# Substitutions in a nanobody against a Chloroflexota caspase-domain protein

The nanobody covered a surface of helices, strands and loops on the target, a peptidase C14 caspase domain-containing protein from unclassified Chloroflexota. All structures and binding effects described here were computed, not measured in a laboratory.

Target sequence: MVTEKRFALFIATSEYKGSKFKSLPSSVNDVERLGRVLKDPNIDGFMSVKTVANRPTNTVCKAISQFIEDKKQSDVLLVYYSGHGVLDSDGSLCLPLRDTEKRYLSATALEAEFITREMDKKDWDVWC

Starting nanobody: EVQLVESGGGLVQAGGSLRLSCVASGITVSDNSLAWYRQPPGNERDWVATIYDDGTYYADSVKGRFTVSRDNAKNTLYLQMNSLEPEDTATYYCWDENNFIWGQGTLVTVSS

A model of the two together, with the target as the first chain:
Amino acid sequence: MVTEKRFALFIATSEYKGSKFKSLPSSVNDVERLGRVLKDPNIDGFMSVKTVANRPTNTVCKAISQFIEDKKQSDVLLVYYSGHGVLDSDGSLCLPLRDTEKRYLSATALEAEFITREMDKKDWDVWC
Amino acid sequence: EVQLVESGGGLVQAGGSLRLSCVASGITVSDNSLAWYRQPPGNERDWVATIYDDGTYYADSVKGRFTVSRDNAKNTLYLQMNSLEPEDTATYYCWDENNFIWGQGTLVTVSS
């Protein structure tokens, strides 16, 4: 019997530096409600649910990379984001974080493609 | 079985100082990301400060005036509040980001 392990990383921003993005108190409530459900062993039974709330972009990107790096391909990973979403001039989805500067969106926000690229680095068939 | 209990709130004049405490049980404060939030009367709960293994983080409204810290031997989180303003009046809550547990809160009133 193969027993999969389930892990979640929640990213939430309720307060934005410099007032260029409206505060979102509900983002913390969203991750609290979802986290209680996922950790309930009678419902989903996630092995761990970690939250990174109100952190700068570089801290969040590091947390995402670390979250993915120490997991097996048989594991189930959920990355959940609650916060603002903005399209840049090229139409790419940017996820503003605590320290995102609206004038320098692509340089200071979490790009949704960053998560995809980090997940694509996993390769369990290296020796074949 | 995780429990967080805040204390240290009270009435203080503007410009004054208070230190809040959050005593934890069922977790180890050094192994967890813990935060202070506050709820002003009639308003939503606002983030104040967070302590994590790699640093401390503060909302703009409190940076330079408030300091979050912890005492691992007492399993306690602290919030040192200096240069208090009437806008700091709120119920202050301790929050465990990983277990999604709130304390019951401690009231801080800053009079002008």

Each step altered the parent, meaning the best design so far, and substitutions were carried forward only where stated. Numbering is sequential along each chain, and residues belong to the nanobody unless marked as the target's.

## Step 1: Y57L and E97D

Y57 in CDR2 lay against target R55 and P56, while E97 in CDR3 touched target T51 and formed a salt bridge with target R55. The predicted outcome of Y57L with E97D was a large decline in binding. No reliable complex emerged, and neither substitution could be blamed alone.

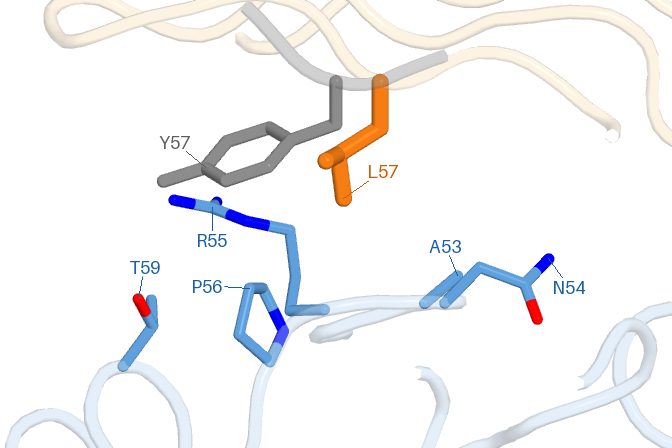
Y57L near target R55 and P56, with the old side chain gray, the new one orange and target residues blue. These views use one predicted model apiece and draw its polar contacts as dashes; the text goes by what most predictions agree on, which may be fewer bonds.

## Step 2: Y52N and F100Y

Y52 in CDR2 rested on target R55, and F100 in CDR3 sat among target F10, E32, G35, K39 and V49. The net prediction for Y52N with F100Y was essentially unaffected binding. N52 only grazed target R55, while Y100 left target F10 and hydrogen-bonded to target T51. Either both were tolerated or their effects cancelled.

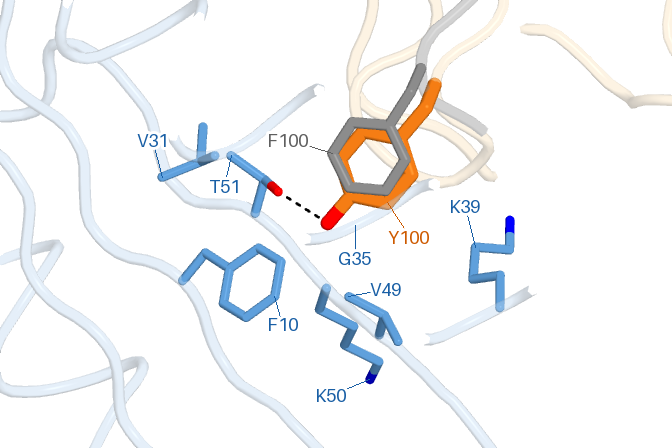
F100Y among target F10, G35, K39, V49 and T51.

## Step 3: E97I

E97I put a branched hydrocarbon where glutamate had engaged target T51 and R55. According to the prediction, this variant bound far worse than the parent. It had no dependable pose, perhaps because isoleucine's side chain cannot hydrogen-bond with these polar neighbours.

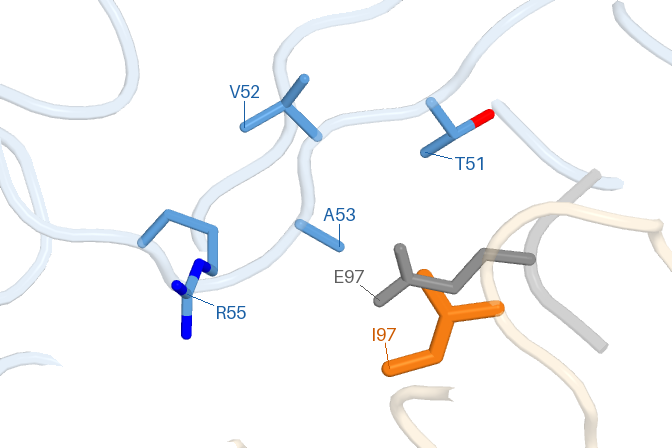
E97I beside target T51, A53 and R55.

## Step 4: T50D

T50D replaced a CDR2 threonine that had only brushed target R55. In the model, it made the nanobody much worse at holding the target. No pose was secure enough to show why, although partly burying a charge may have been costly.

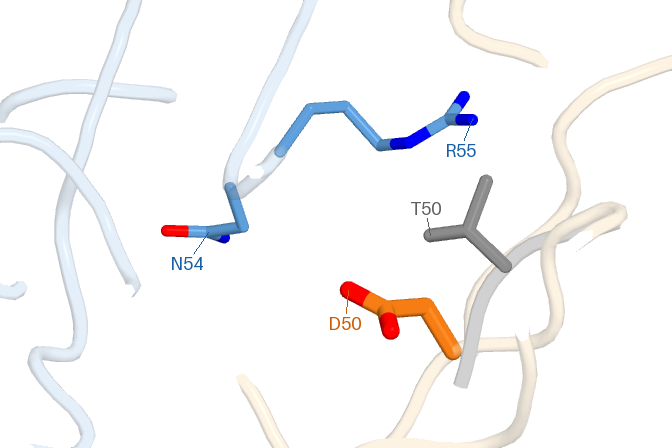
T50D near target N54 and R55.

## Step 5: E97Q

E97Q kept the shape of the residue on target T51 but removed the charge paired with target R55. Relative to the parent, it was predicted to bind better, and it was carried forward.

Q97 added a hydrogen bond to the backbone of target T51, while Y52 bonded to the backbone of target A53 and N98 settled on target K50. D54 took over the salt bridge to target R55, although S33 and D60 lost hydrogen bonds. The amide probably helped because, unlike a carboxylate, it can donate a hydrogen bond to the target strand.

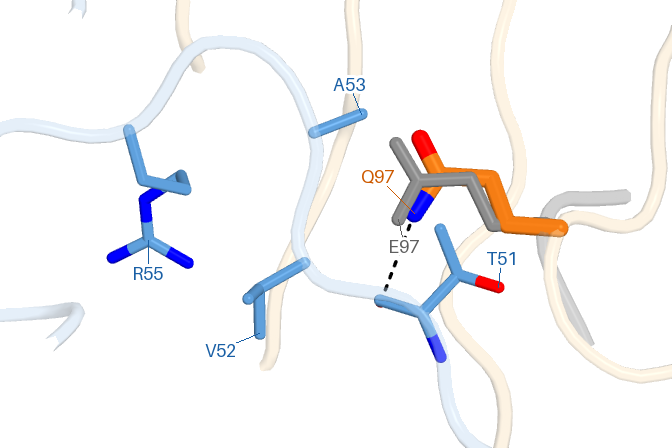
E97Q beside target T51, A53 and R55.

## Step 6: Y57W and W95Y

Y57W and W95Y exchanged aromatic rings lying on target R55 and V28, respectively. The computed outcome was no appreciable change in binding. W57 reached target P56 as well as R55, whereas Y95 in CDR3 only skimmed target V28 and E32.

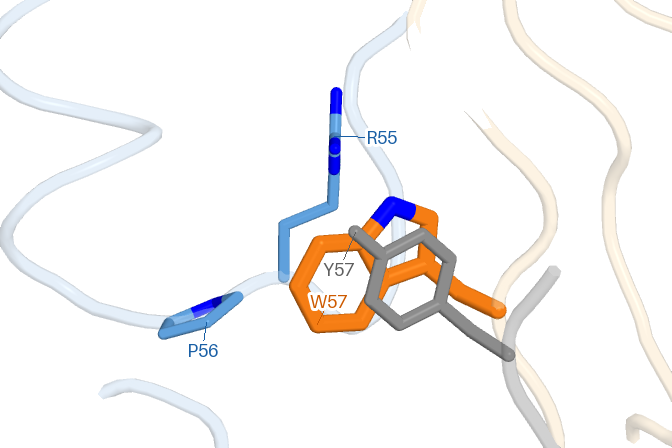
Y57W next to target R55 and P56.

## Step 7: Y58Q and F100I

The backbone of Y58 in CDR2 hydrogen-bonded to target R98, and F100 lay between a target helix and the adjoining strands. The verdict on Y58Q with F100I was much poorer predicted binding. The variant could not be placed reliably. Loss of the F100 ring was a plausible cause, but the pair left this unresolved.

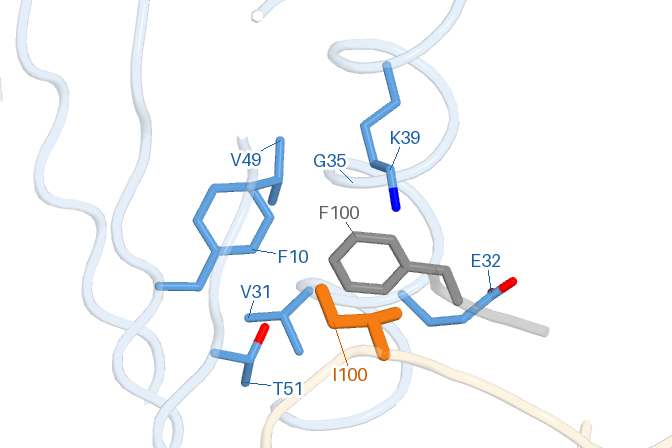
F100I among target F10, V31, G35 and V49.

## Step 8: N99H

N99H replaced a CDR3 asparagine that hydrogen-bonded to target K39. The variant was predicted to bind worse than the parent. H99 scarcely reached the lysine, so the missing bond probably explained the decline.

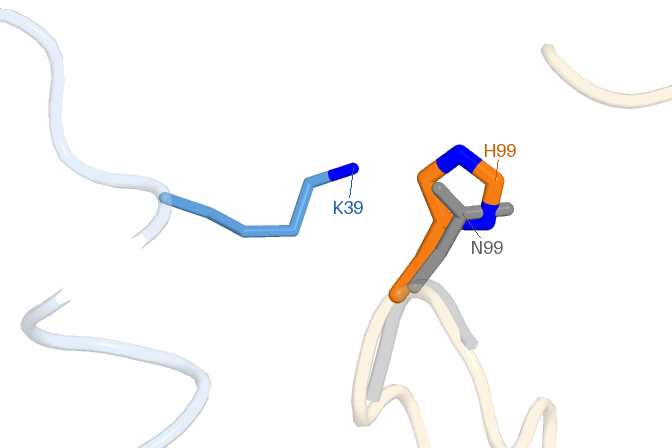
N99H near target K39.

## Step 9: Y52R

Y52R replaced the tyrosine that lay on target R55 and bonded to the backbone of target A53. According to the prediction, the nanobody became far worse at holding the target. No credible pose remained, possibly because a long, positive side chain was repelled by target R55.

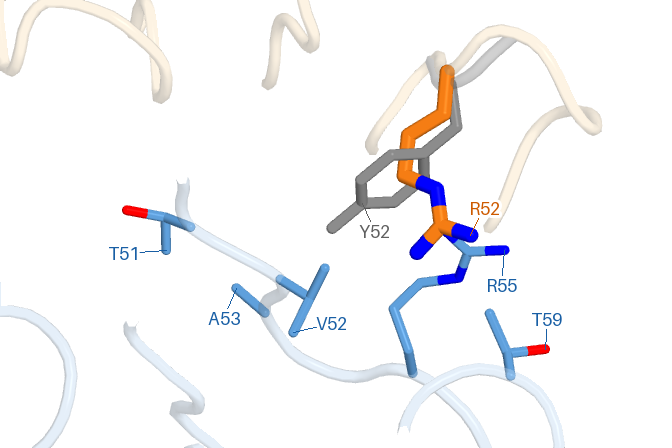
Y52R laid onto the parent's pose, near target A53, R55 and T59.

## Step 10: W95I

W95I removed the broad ring resting on target V28. Relative to the parent, the variant was expected to bind far worse. Its placement was uncertain, but the earlier tolerance of tyrosine suggested that this position needed an aromatic ring more than hydrophobicity alone.

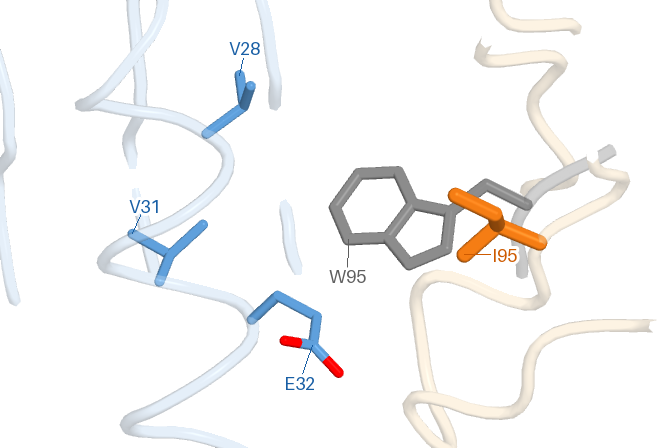
W95I beside target V28, V31 and E32.

## Step 11: N98D and F100H

N98 in CDR3 touched target K50 and bonded to the backbone of target T51, while F100 occupied its pocket by target F10 and V49. With N98D and F100H, the predicted outcome was a steep decline in binding.

D98 made only glancing contact. H100 stayed in the pocket and bonded to the backbone of target E32, but no longer lay against target V31 or K39. N99 and W102 also lost side-chain hydrogen bonds. Either substitution could have been responsible.

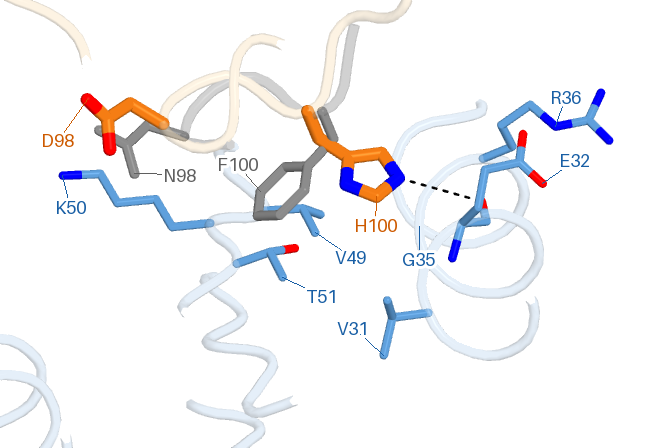
N98D and F100H near target E32, G35, V49 and K50, with the parent laid onto the new pose.

## Step 12: F100H

F100H alone changed the ring that contacted target F10, V31 and V49. The computed result was much poorer binding. No trustworthy complex was found, and histidine was probably too polar or too small for this largely nonpolar pocket.

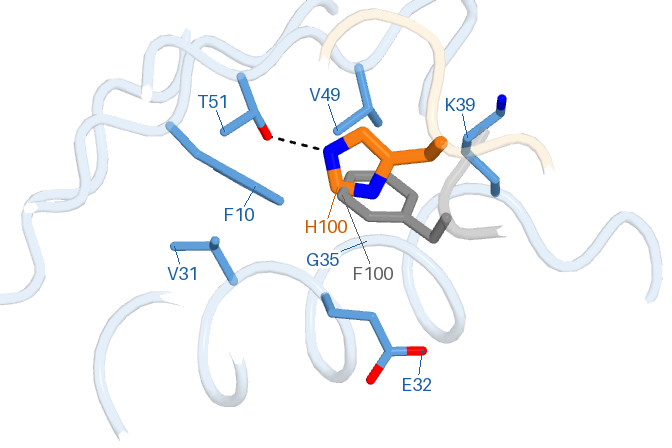
F100H among target F10, V31, G35 and V49.

## Step 13: Y52W

Y52W enlarged the ring on target R55 and removed the hydroxyl that bonded to target A53. According to the prediction, the variant bound far worse than the parent. It lacked a well-defined pose, perhaps because the indole was too bulky.

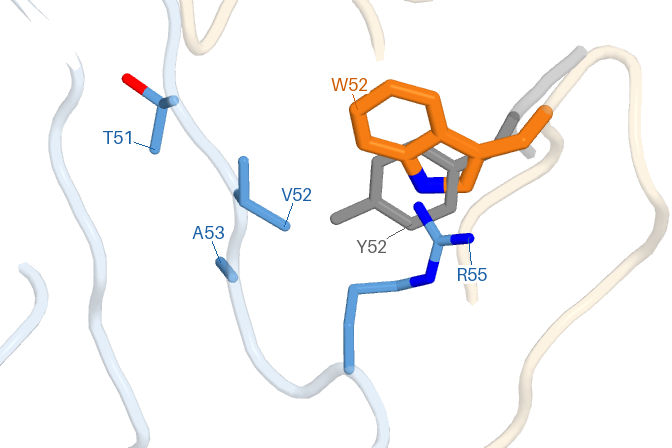
Y52W beside target T51, A53 and R55.

## Step 14: Y57D and A59V

In CDR2, Y57 lay on target R55 and A59 hardly reached target R98. Y57D with A59V made the modelled nanobody better at holding the target, and both were carried forward. D57 formed a salt bridge with target R98, and V59 rested against target E15. Either contact could have contributed to the gain.

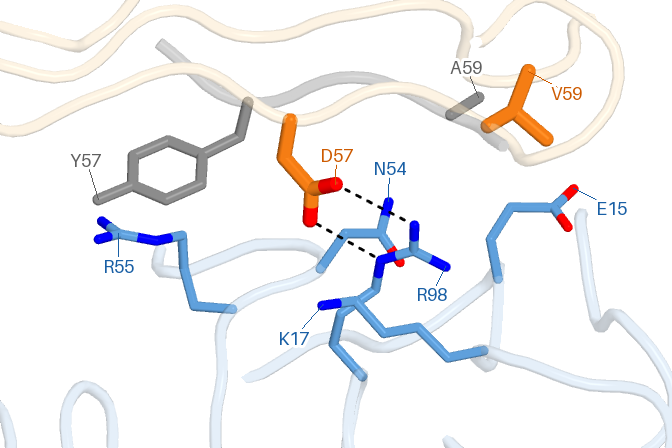
Y57D and A59V near target E15, R55 and R98.

## Step 15: Y58D

Y58D altered a residue that bonded to target R98 through its backbone. Relative to the parent, it was predicted to bind better, and it was retained. The contacts were unchanged and did not explain the gain, although longer-range attraction to the target's basic residues was a possibility.

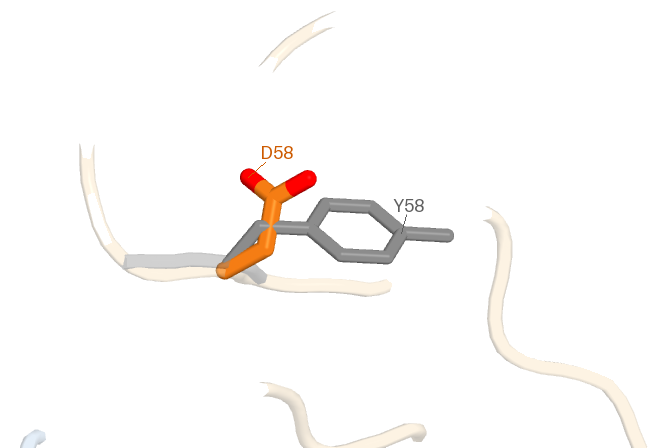
Y58D, with no target residue close enough to be drawn.

## Step 16: Q97K and F100Y

Q97K replaced the amide bonded to target T51, and F100Y added a hydroxyl to the ring beside target F10. The predicted outcome was a large decline in binding. No reliable pose resulted. Because Y100 had been tolerated in step 2, a lysine near target R55 was the likelier cause, though it was not tested alone.

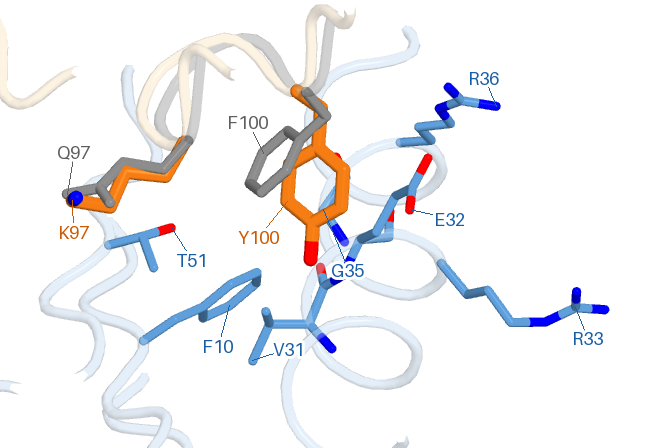
Q97K and F100Y laid onto the parent's pose, near target F10, E32 and T51.

## Step 17: Y52G

Y52G removed the side chain that contacted target A53 and R55. On balance, predicted binding was about the same. G52 had little contact with the target, but D54 gained a hydrogen bond to target T59 and the G55 backbone bonded to target R55. These neighbours may have compensated for the missing ring.

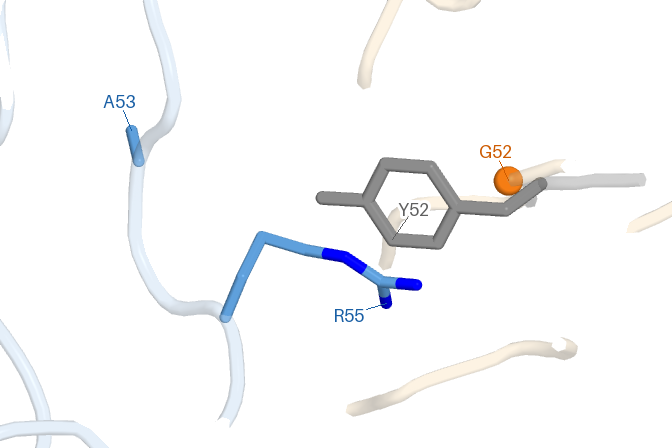
Y52G near target A53 and R55.

## Step 18: D54S

D54S replaced the CDR2 aspartate paired with target R55. The variant was computed to bind worse than the parent. S54 barely met the arginine, and hydrogen bonds from Y52 to target A53 and from the F100 backbone to target R36 disappeared. The salt bridge had probably helped to seat the loop.

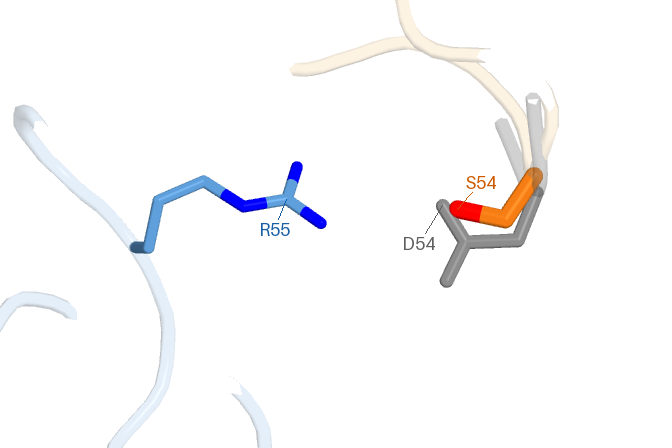
D54S beside target R55.

## Step 19: D57A

D57A removed the carboxylate paired with target R98. According to the prediction, it made the nanobody far worse at holding the target. No convincing pose survived even with V59 present, suggesting that the parent relied on this salt bridge.

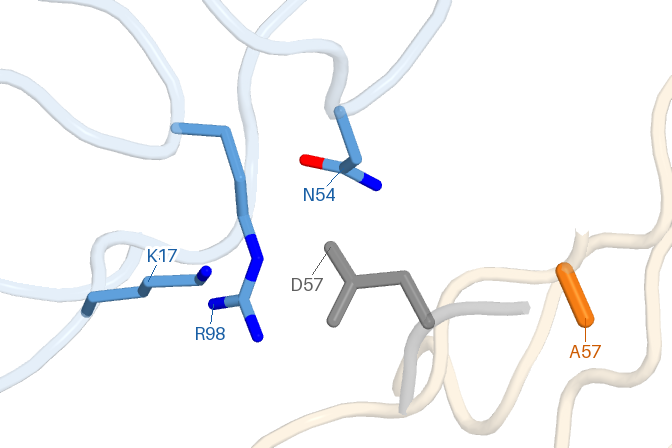
D57A laid onto the parent's pose, near target K17, N54 and R98.

## The design with Y57D, Y58D, A59V and E97Q

The best design came from step 15. It had a confidently modelled interface and was predicted to bind far better than the starting nanobody.

Final sequence: EVQLVESGGGLVQAGGSLRLSCVASGITVSDNSLAWYRQPPGNERDWVATIYDDGTDDVDSVKGRFTVSRDNAKNTLYLQMNSLEPEDTATYYCWDQNNFIWGQGTLVTVSS

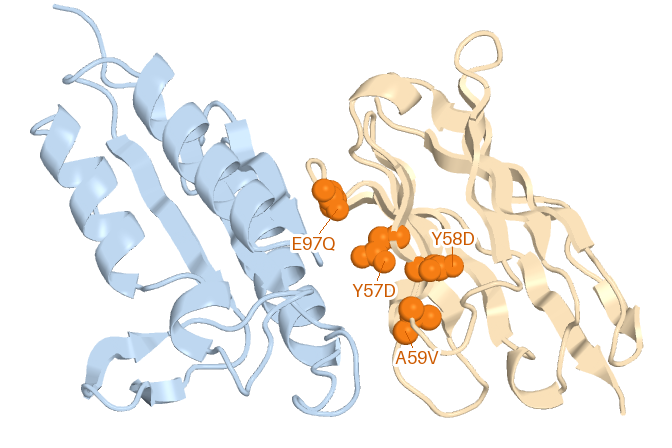
The final complex, with the target pale blue, the nanobody pale orange and the substituted side chains as orange spheres.

In CDR3, the predictions favored phenylalanine at 100 in the pocket by target F10 and V49, and an aromatic ring at 95 over target V28. They also favored amides between those rings, with glutamine at 97 bonding to the backbone of target T51 and asparagine at 99 reaching target K39. Framework residues Y37, E44, W47, D60 and W102 added contacts but were never varied.

In CDR2, the predictions favored aspartates at 54 and 57, paired with target R55 and R98, and another at 58. Valine at 59 was never assessed alone, and position 52 could lose its side chain at little predicted cost. Acidity was not useful everywhere, as aspartate at 50 was strongly disfavored. The predictions also argued against arginine or tryptophan at 52, isoleucine at 95 or 97, and histidine at 99 or 100.